Scientist: The nanobody covers a surface of helices, strand and loop on cytokinin riboside 5'-monophosphate phosphoribohydrolase from a Rhodothermales bacterium.

The target is MKEVAVYCASASDLAESYRQEARDLGVGLAASGLALVYGGGNVGLMGEIARSVHERGGYVAGYIPERLMAIEGRAYDVADELIVTQTMQERKRSIFGRADAFVVLAGGLGTLEEFLEVATLRKLGYHDKPIILINTGGFYNRLLDFFAHTETEGFSPSLEGLYAVVPDAARAVELLQSALFQADSPVSP

The starting nanobody is QVQLVESGGGLVRTGGSLRLSCAASGSFSGILITKWYRQAPGLQREWIATIGITGFATYASSVEGRFTGSRENEETVYLYLNNLEPEDTAVYYCEVKLIGGFGRYWGQGTQVTVSS

Structure prediction before any mutation:
């Protein structure tokens, strides 16, 4: 079974469009036979996607810091696997080593830190796994403009193929299926 | 299959204006980033503008204040060339990144000639 890491917000009370996108991604992962690997949380988008995967009979593996495991209601304790980690580095390393691809939903600093880490590692040749950014309602537009600026200024001269941007979960799942289940045979126009 | 076409070039007098167009057609989800370059005979290709997904634009110092980039829609980006000088004579190219994939695409170029 191929496994997909999802990075996303843990904040509560997010707009419905972000919550619906997380649920749609969970449905698409389960329907495609893809396991969810994530931060193990029960709150915010993390909880939304985990429940959505399970409602469709999918597989959920969570990596949760010991500190959060101790707080009632914070862990998705009905995950198929719930691994407690001692450090954030251990959590990130475990998710990274296990995942076959990475998908990024809307989020804040923690989500961005996770995205930038796997993007940087790919740039440096530590892995060749797909990285997909879901740009729900244009949430990441200003970040994407900044990335273009870093290329213009010469700080990021080789970003081709590093990550893909898609508008929604359905497009993300299509791209995952192509990248994970089909032999890569690039067709140039 | 995606095709990218620059247009709007031509012959113009010093001080004149042109509007260049970078238009994508075919099977794609939209333009993410557009970069404009130009190449004068015997010189290396020069970056001149970047237009991001929001329409935010940055410019090379050689054209700042005279050139303005704008995003018309998901398929078309413009570059307005104002107060043109003979030194602006070049073939102008756009390069785009597209939504839904990993690749970048180039057009064939459009000639701009500025007469004195």
């Amino acid at each position: 079974m191929k496994e997909v890491a999802v990075y996303c917000a843990s904040a509560s009370d997010l707009a419905e469009s972000y919550r619906q996108e997380a649920r749609d991604l969970g449905v698409g992962l389960a329907a495609s036979g893809l396991a969810l690997v994530y931060g193990g949380g029960n709150v915010g988008l993390m909880g939304e996607i985990a429940r959505s995967v399970h409602e469709r009979g999918g597989y959920v593996a969570g990596y949760i810091p010991e500190r959060l495991m101790a707080i009632e209601g914070r862990a998705y304790d009905v995950a198929d696997e719930l691994i407690v980690t001692q450090t954030m580095q251990e959590r990130k390393r475990s998710i990274f080593g296990r995942a076959d691809a990475f998908v990024v939903l809307a989020g804040g600093l923690g989500t961005l830190e996770e995205f930038l880490e796997v993007a940087t590692l790919r740039k440096l040749g530590y892995h060749d796994k797909p990285i997909i950014l879901i740009n729900t309602g244009g949430f990441y537009n200003r970040l994407l403009d900044f990335f273009a600026h870093t290329e213009t200024e010469g700080f990021s001269p080789s970003l081709e193929g590093l990550y893909a941007v898609v508008p929604d979960a359905a497009r993300a799942v299509e791209l995952l299926q192509s990248a994970l289940f089909q032999a890569d045979s690039p067709v140039s126009p | 299959q995606v095709q990218l076409v620059e247009s709007g070039g031509g012959l113009v007098r010093t001080g004149g204006s042109l509007r260049l167009s970078c238009a994508a057609s075919g099977s794609f989800s939209g333009i993410l980033i557009t970069k404009w370059y130009r190449q004068a005979p015997g010189l290396q290709r020069e970056w001149i503008a970047t237009i991001g997904i929001t329409g935010f634009a940055t410019y090379a110092s050689s054209v700042e204040g005279r050139f303005t980039g704008s995003r018309e829609n998901e398929e078309t980006v413009y570059l307005y060339l104002n107060n043109l000088e003979p030194e602006d004579t070049a073939v102008y190219y756009c390069e785009v990144k597209l939504i839904g994939g990993f690749g970048r695409y180039w057009g064939q170029g459009t000639q701009v000639t500025v007469s004195s």

How should I read the comparisons?

Colleague: Every structure and change in binding here is computed, not measured. Each variant is compared with the reference, the best design so far. Numbering is sequential along each chain, without an antibody scheme; the binder ends at 116, so higher numbers belong to the target.

Scientist: Take K97R in CDR3, where the binder's Lys97 only grazes the target's Leu159.

Colleague: It is predicted to be tolerated, without benefit, so lysine stays. Arginine forms salt bridges with Glu151 and Glu160, but the binder's Phe102 loses its backbone hydrogen bond to Gly161, perhaps offsetting them.

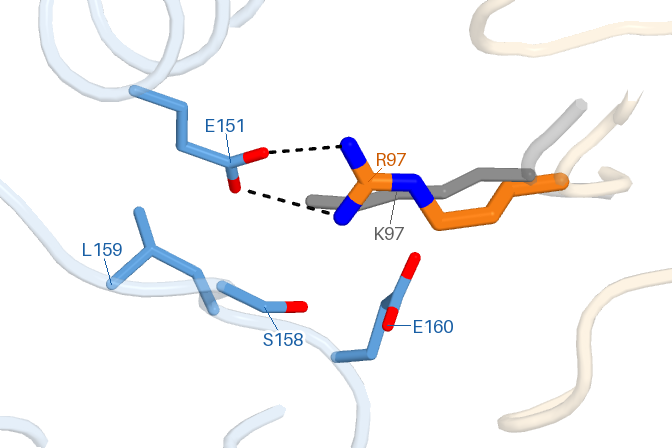
K97R near the target's Glu151 and Glu160, with the old side chain gray, the new one orange and target residues blue. Dashes in these pictures mark polar contacts in a single prediction; a bond that most other predictions lack is treated as absent in the text.

Scientist: What about I99F+F102E, also in CDR3? Ile99 rests on the target's Val166; Phe102 has that Gly161 bond and contacts Tyr163, Ala164 and Leu175.

Colleague: The pair ties with the reference in silico and is dropped. Phe99 spreads across Val165 through Pro167, while Glu102 trades Leu175 and the backbone bond for a salt bridge with Arg122. The binder's Ser29 also loses its hydrogen bond to Arg171. Gains and losses may cancel.

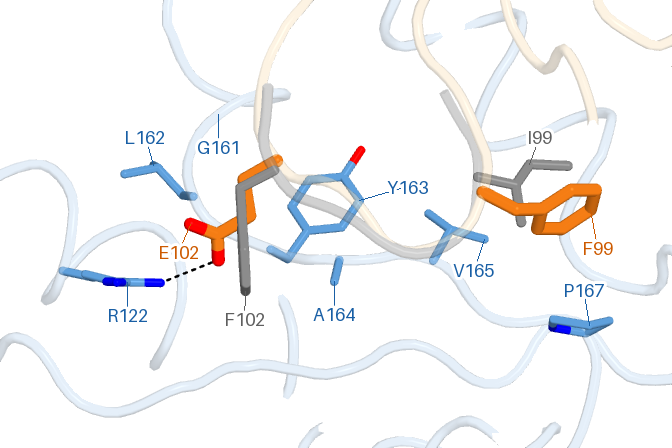
I99F+F102E with the target's Arg122, Tyr163, Val165 and Pro167.

Scientist: And I53V in CDR2? Ile53 lies against the target's Asn141 and Leu144, its backbone hydrogen-bonded to Asp145.

Colleague: This variant outperforms in silico and becomes the reference. Valine keeps those contacts, and the binder's Lys97 now engages Glu160 and Tyr163, though Phe102 loses the Gly161 bond. A smaller side chain may let the nanobody settle differently, but the local contacts offer no explanation.

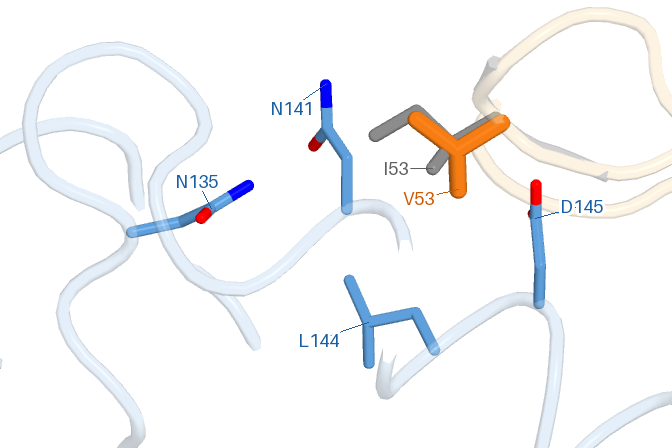
I53V beside the target's Asn141, Leu144 and Asp145.

Scientist: How does I99Y fare? Ile99 now just brushes the target's Val165, Val166 and Pro167.

Colleague: Tyrosine is predicted to be advantageous and is carried forward. It lies against all three and hydrogen-bonds to Asn135, and Phe102 regains the Gly161 bond. The ring probably covers the nonpolar patch while the hydroxyl reaches a polar partner.

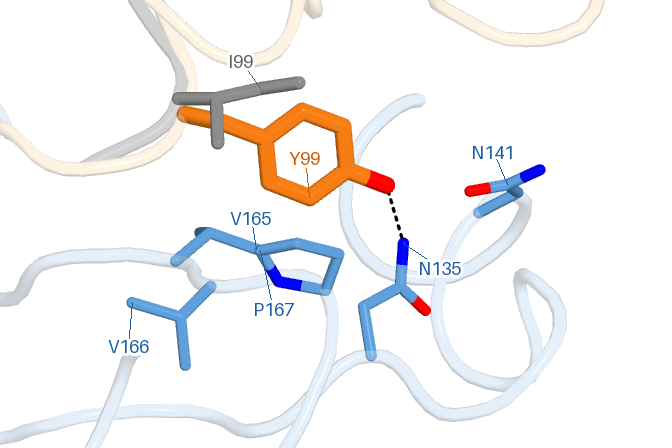
I99Y with the target's Asn135, Val165, Val166 and Pro167.

Scientist: CDR3's Tyr105 has no lasting target contact. What does Y105S do?

Colleague: The model sees no real change, and the reference stands. Serine finds no partner either, suggesting little role at the interface. Elsewhere, the binder's Phe28 meets Arg171 as Ser29 lets go of it and Pro167.

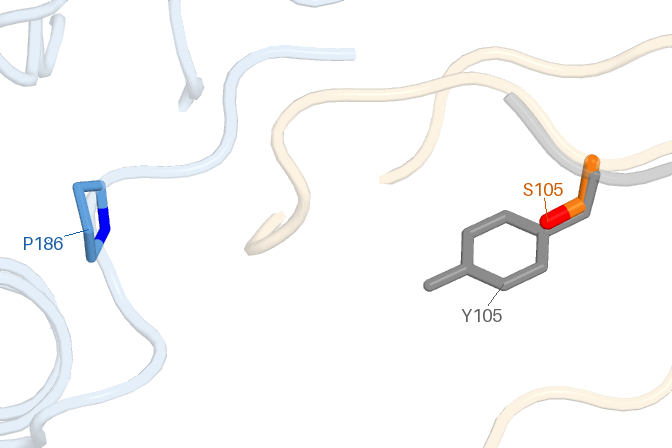
Y105S and the target's Pro186.

Scientist: Consider G100I. The backbone of CDR3's Gly100 hydrogen-bonds to that of the target's Val165.

Colleague: By the model, this variant is far less likely to bind, so glycine stays. Ile100 hardly reaches Val165 and the bond is gone. A bulky, branched side chain probably prevents the backbones from pairing.

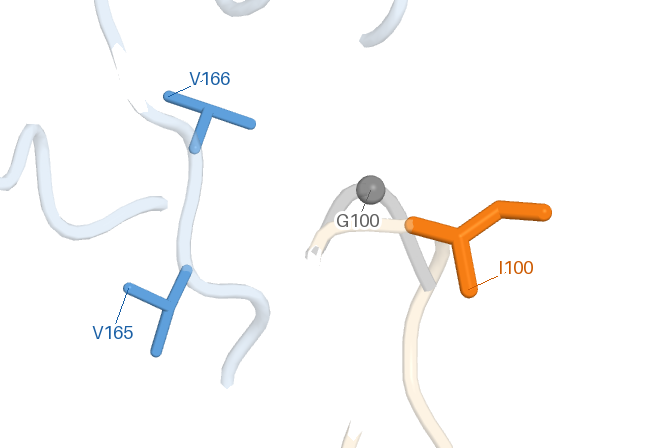
G100I beside the target's Val165 and Val166.

Scientist: What of L32P in CDR1, where Leu32 sits against the target's Val165?

Colleague: It is predicted to be severely damaging and is rejected. No reliable bound arrangement emerges, so I cannot describe new contacts. Proline restricts the backbone and lacks leucine's reach; either could matter.

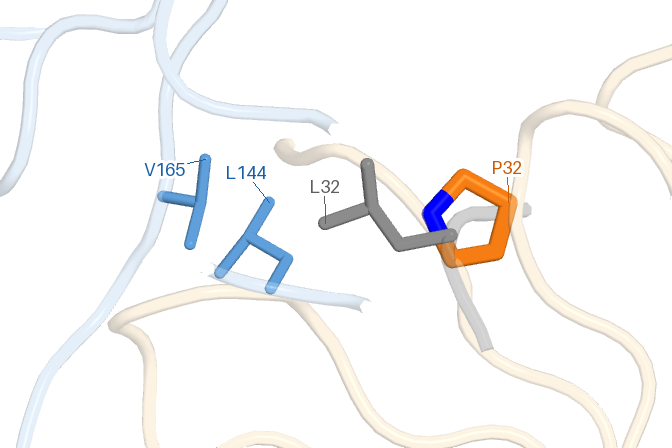
L32P laid onto the earlier design's pose, with the target's Leu144 and Val165.

Scientist: And G30S? Gly30, also in CDR1, makes no consistent contact with the target.

Colleague: It comes out level in silico and is not kept. Serine likewise stays clear of the target, which may explain the indifference. Neighboring Ser29 loses Pro167 and Arg171, so those contacts look dispensable.

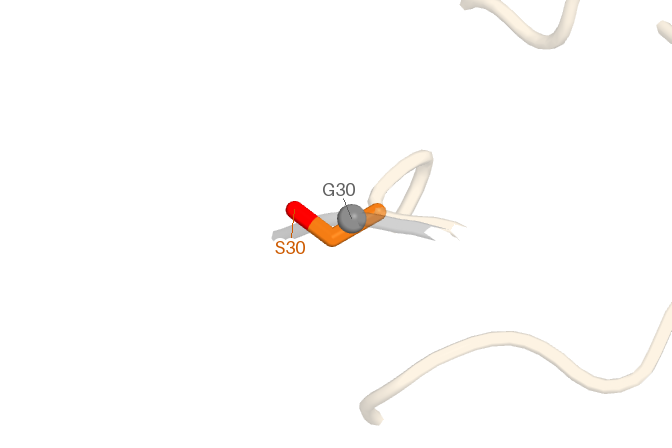
G30S, with no target residue close enough to draw.

Scientist: Try Y99F. Tyr99 covers the target's Val165 through Pro167 and hydrogen-bonds to Asn135.

Colleague: Phenylalanine underperforms by a wide margin in silico, so tyrosine remains. The ring still contacts both valines but loses Asn135 and Pro167, and Phe102's Gly161 bond disappears too. Since only the hydroxyl was removed, it likely anchors the ring and helps position the loop.

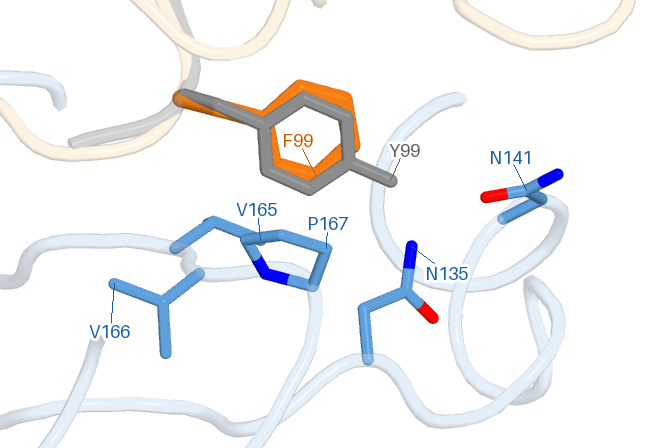
Y99F with the target's Asn135, Val165, Val166 and Pro167.

Scientist: What about K97R+G100S? Lys97 now has a salt bridge with the target's Glu160 and a hydrogen bond to Tyr163's backbone, while Gly100 pairs with Val165.

Colleague: The combination is predicted to be damaging and is set aside. Arg97 holds Tyr163 but gives up Glu160, and Ser100 preserves the backbone pairing. K97R alone was neutral in an earlier background, which casts suspicion on serine, but the lost salt bridge could also be responsible.

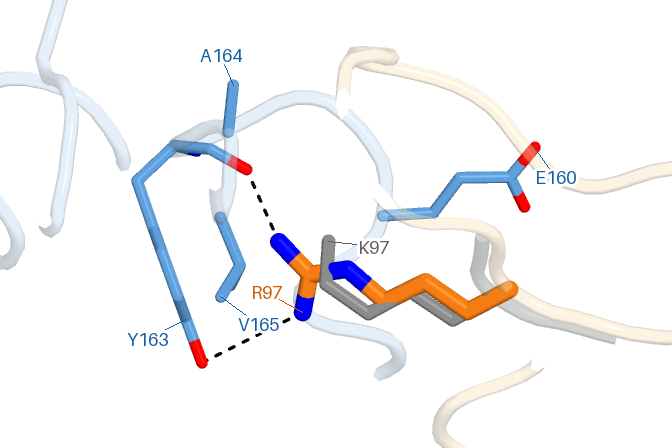
K97R from K97R+G100S, with the target's Glu160, Tyr163 and Val165.

Scientist: In CDR2, Thr54 contacts the target's Asn141 and hydrogen-bonds to Asp145 through both side chain and backbone. How does T54P do?

Colleague: The model makes it much less likely to bind, and threonine stays. The variant cannot be placed on the target with confidence. Proline has neither a hydroxyl nor a backbone NH, so it presumably cannot satisfy Asp145.

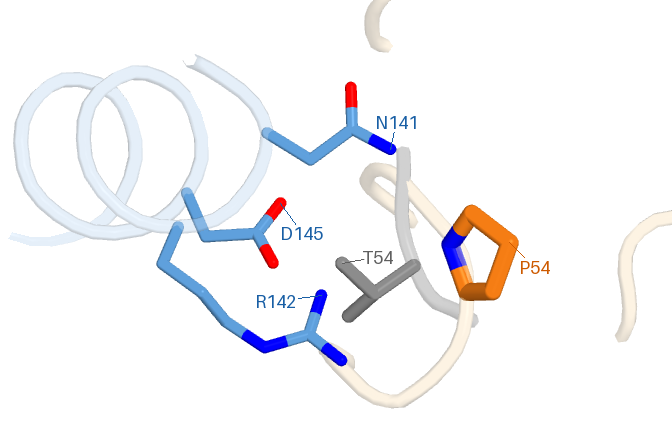
T54P near the target's Asn141, Arg142 and Asp145.

Scientist: And G101N+F102Y in CDR3? Gly101 skims the target's Tyr163 through Val165. Phe102 bonds to Gly161 and sits among Pro130, Tyr163, Ala164, Leu175 and Val187.

Colleague: Together they are predicted to be tolerated, leaving the reference unchanged. Asn101 makes only glancing contact. Tyr102 adds a hydrogen bond to Ile131's backbone but leaves Pro130, Leu175 and Val187, possibly an even exchange.

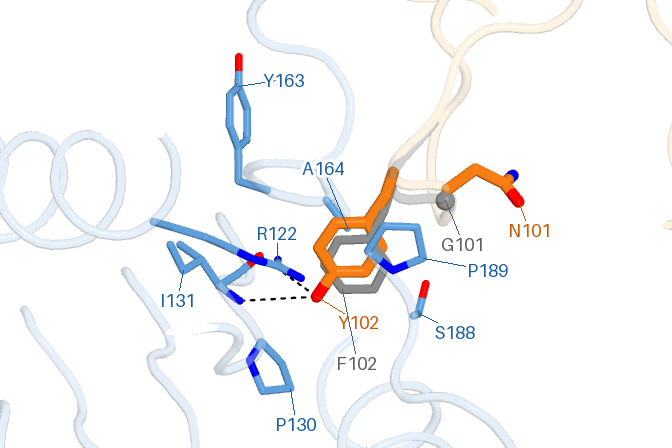
G101N+F102Y with the target's Pro130, Ile131, Tyr163 and Ala164.

Scientist: What does F56T do? CDR2's Phe56 only grazes the target's Asp145.

Colleague: It makes no appreciable difference in silico, and phenylalanine stays. Threonine is just as loosely associated with Asp145, so there was probably little to lose in this background.

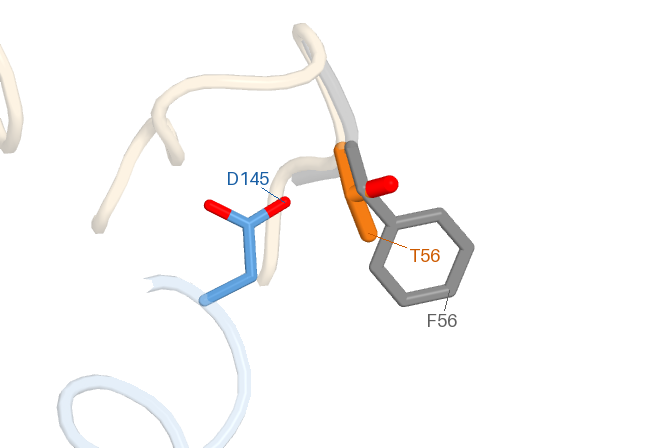
F56T beside the target's Asp145.

Scientist: How about F102W, with Phe102 still in that largely nonpolar site around the target's Pro130, Ala164 and Leu175?

Colleague: Tryptophan outperforms in silico, giving a new reference. It retains those neighbors and Tyr163 and reaches Ile132, although Val187 and the Gly161 bond drop away. The larger ring plausibly fills the site more completely.

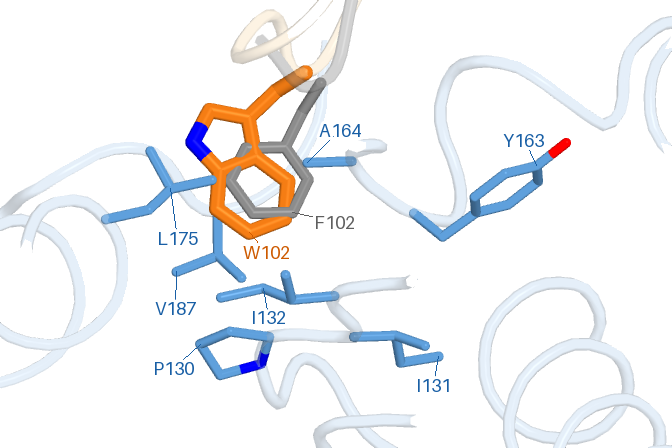
F102W among the target's Pro130, Ile132, Tyr163, Ala164 and Leu175.

Scientist: And L98F in CDR3? Leu98 scarcely touches the target's Val165.

Colleague: This variant is less likely to bind, by the model, and is discarded. Phenylalanine is equally peripheral, so target contacts do not explain the result. The ring might disturb the loop's own shape.

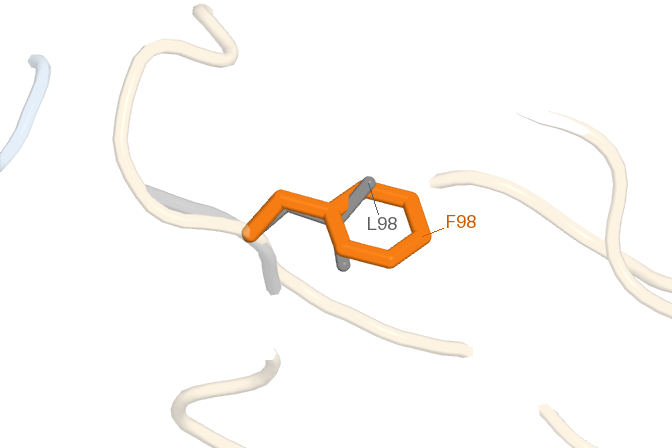
L98F, with no target residue near enough to draw.

Scientist: Consider T58D+R104S. CDR2's Thr58 brushes the target's Thr152, while CDR3's Arg104 forms a salt bridge with Glu151 and leans on Glu160.

Colleague: The pair is predicted to be advantageous, and both enter the reference. Asp58 hydrogen-bonds to His149 and Thr152, and the binder's Phe56 settles onto Asp145 and His149. Ser104 keeps Glu160 but loses the salt bridge, and the binder's Thr50 releases Thr152. A closer fit along the helix may outweigh those losses, but neither substitution can be credited alone.

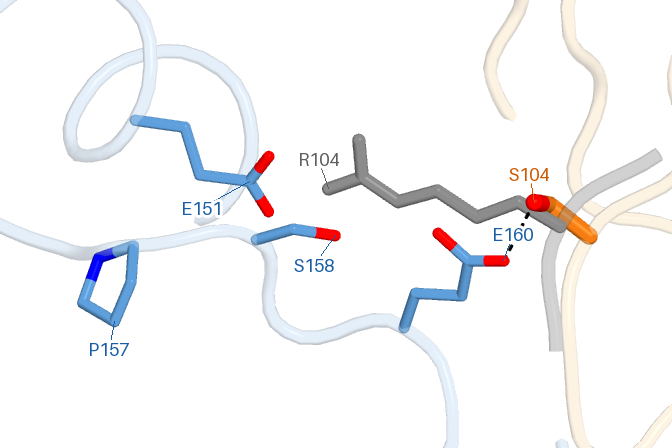
R104S from T58D+R104S, with the target's Glu151 and Glu160.

Scientist: What about F56H+Y99L? Phe56 now rests on the target's Asp145 and His149, and Tyr99 still bonds to Asn135 over the nonpolar patch.

Colleague: It underperforms heavily in silico, so neither is kept. His56 only skims Asp145, and Asp58 loses its Thr152 bond. Leu99 covers Val165 through Pro167 but cannot bond to Asn135. That echoes Y99F, though histidine may share the blame.

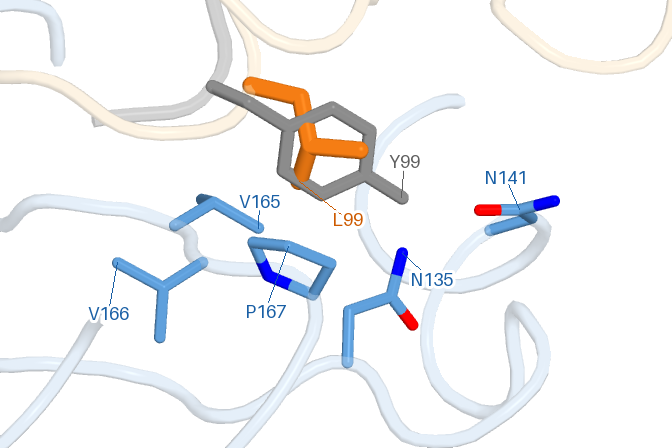
Y99L from F56H+Y99L, with the target's Asn135, Val165, Val166 and Pro167.

Scientist: Which design is best overall?

Colleague: The one carrying I53V+T58D+I99Y+F102W+R104S. By the model it is far more likely to bind than the start, and its interface is confidently predicted.

Its sequence is QVQLVESGGGLVRTGGSLRLSCAASGSFSGILITKWYRQAPGLQREWIATIGVTGFADYASSVEGRFTGSRENEETVYLYLNNLEPEDTAVYYCEVKLYGGWGSYWGQGTQVTVSS

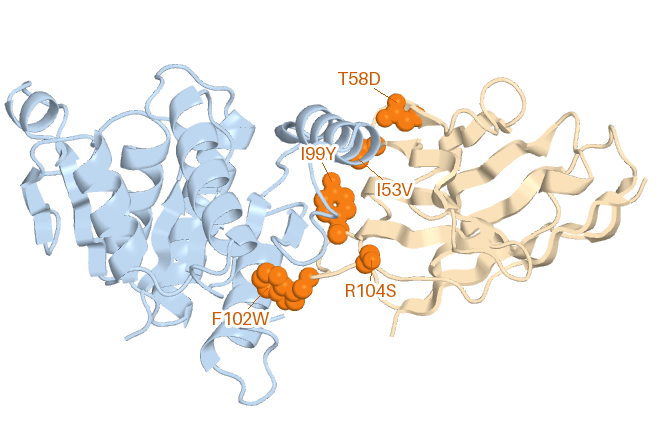
The final complex, with the target pale blue, the binder pale orange and side chains that differ from the start as orange spheres.

Scientist: So what does this target want from a binder?

Colleague: Along the target's Val165 through Pro167, the predictions favor tyrosine at binder position 99, its hydroxyl reaching Asn135, with glycine at 100 for backbone pairing and leucine at 32 against Val165. They prefer tryptophan at 102, among Pro130, Ile132 and Leu175.

On the target's helix, they favor a compact valine at 53 and threonine at 54 bonding to Asp145. Asp58, facing His149 and Thr152, is supported only together with Ser104. The binder's Lys35 pairs with Glu151 and Lys97 holds Tyr163, but extra salt bridges did not guarantee a predicted gain.

The predictions argue against proline at 32 or 54, bulk at 100, phenylalanine at 98 and removing the hydroxyl at 99.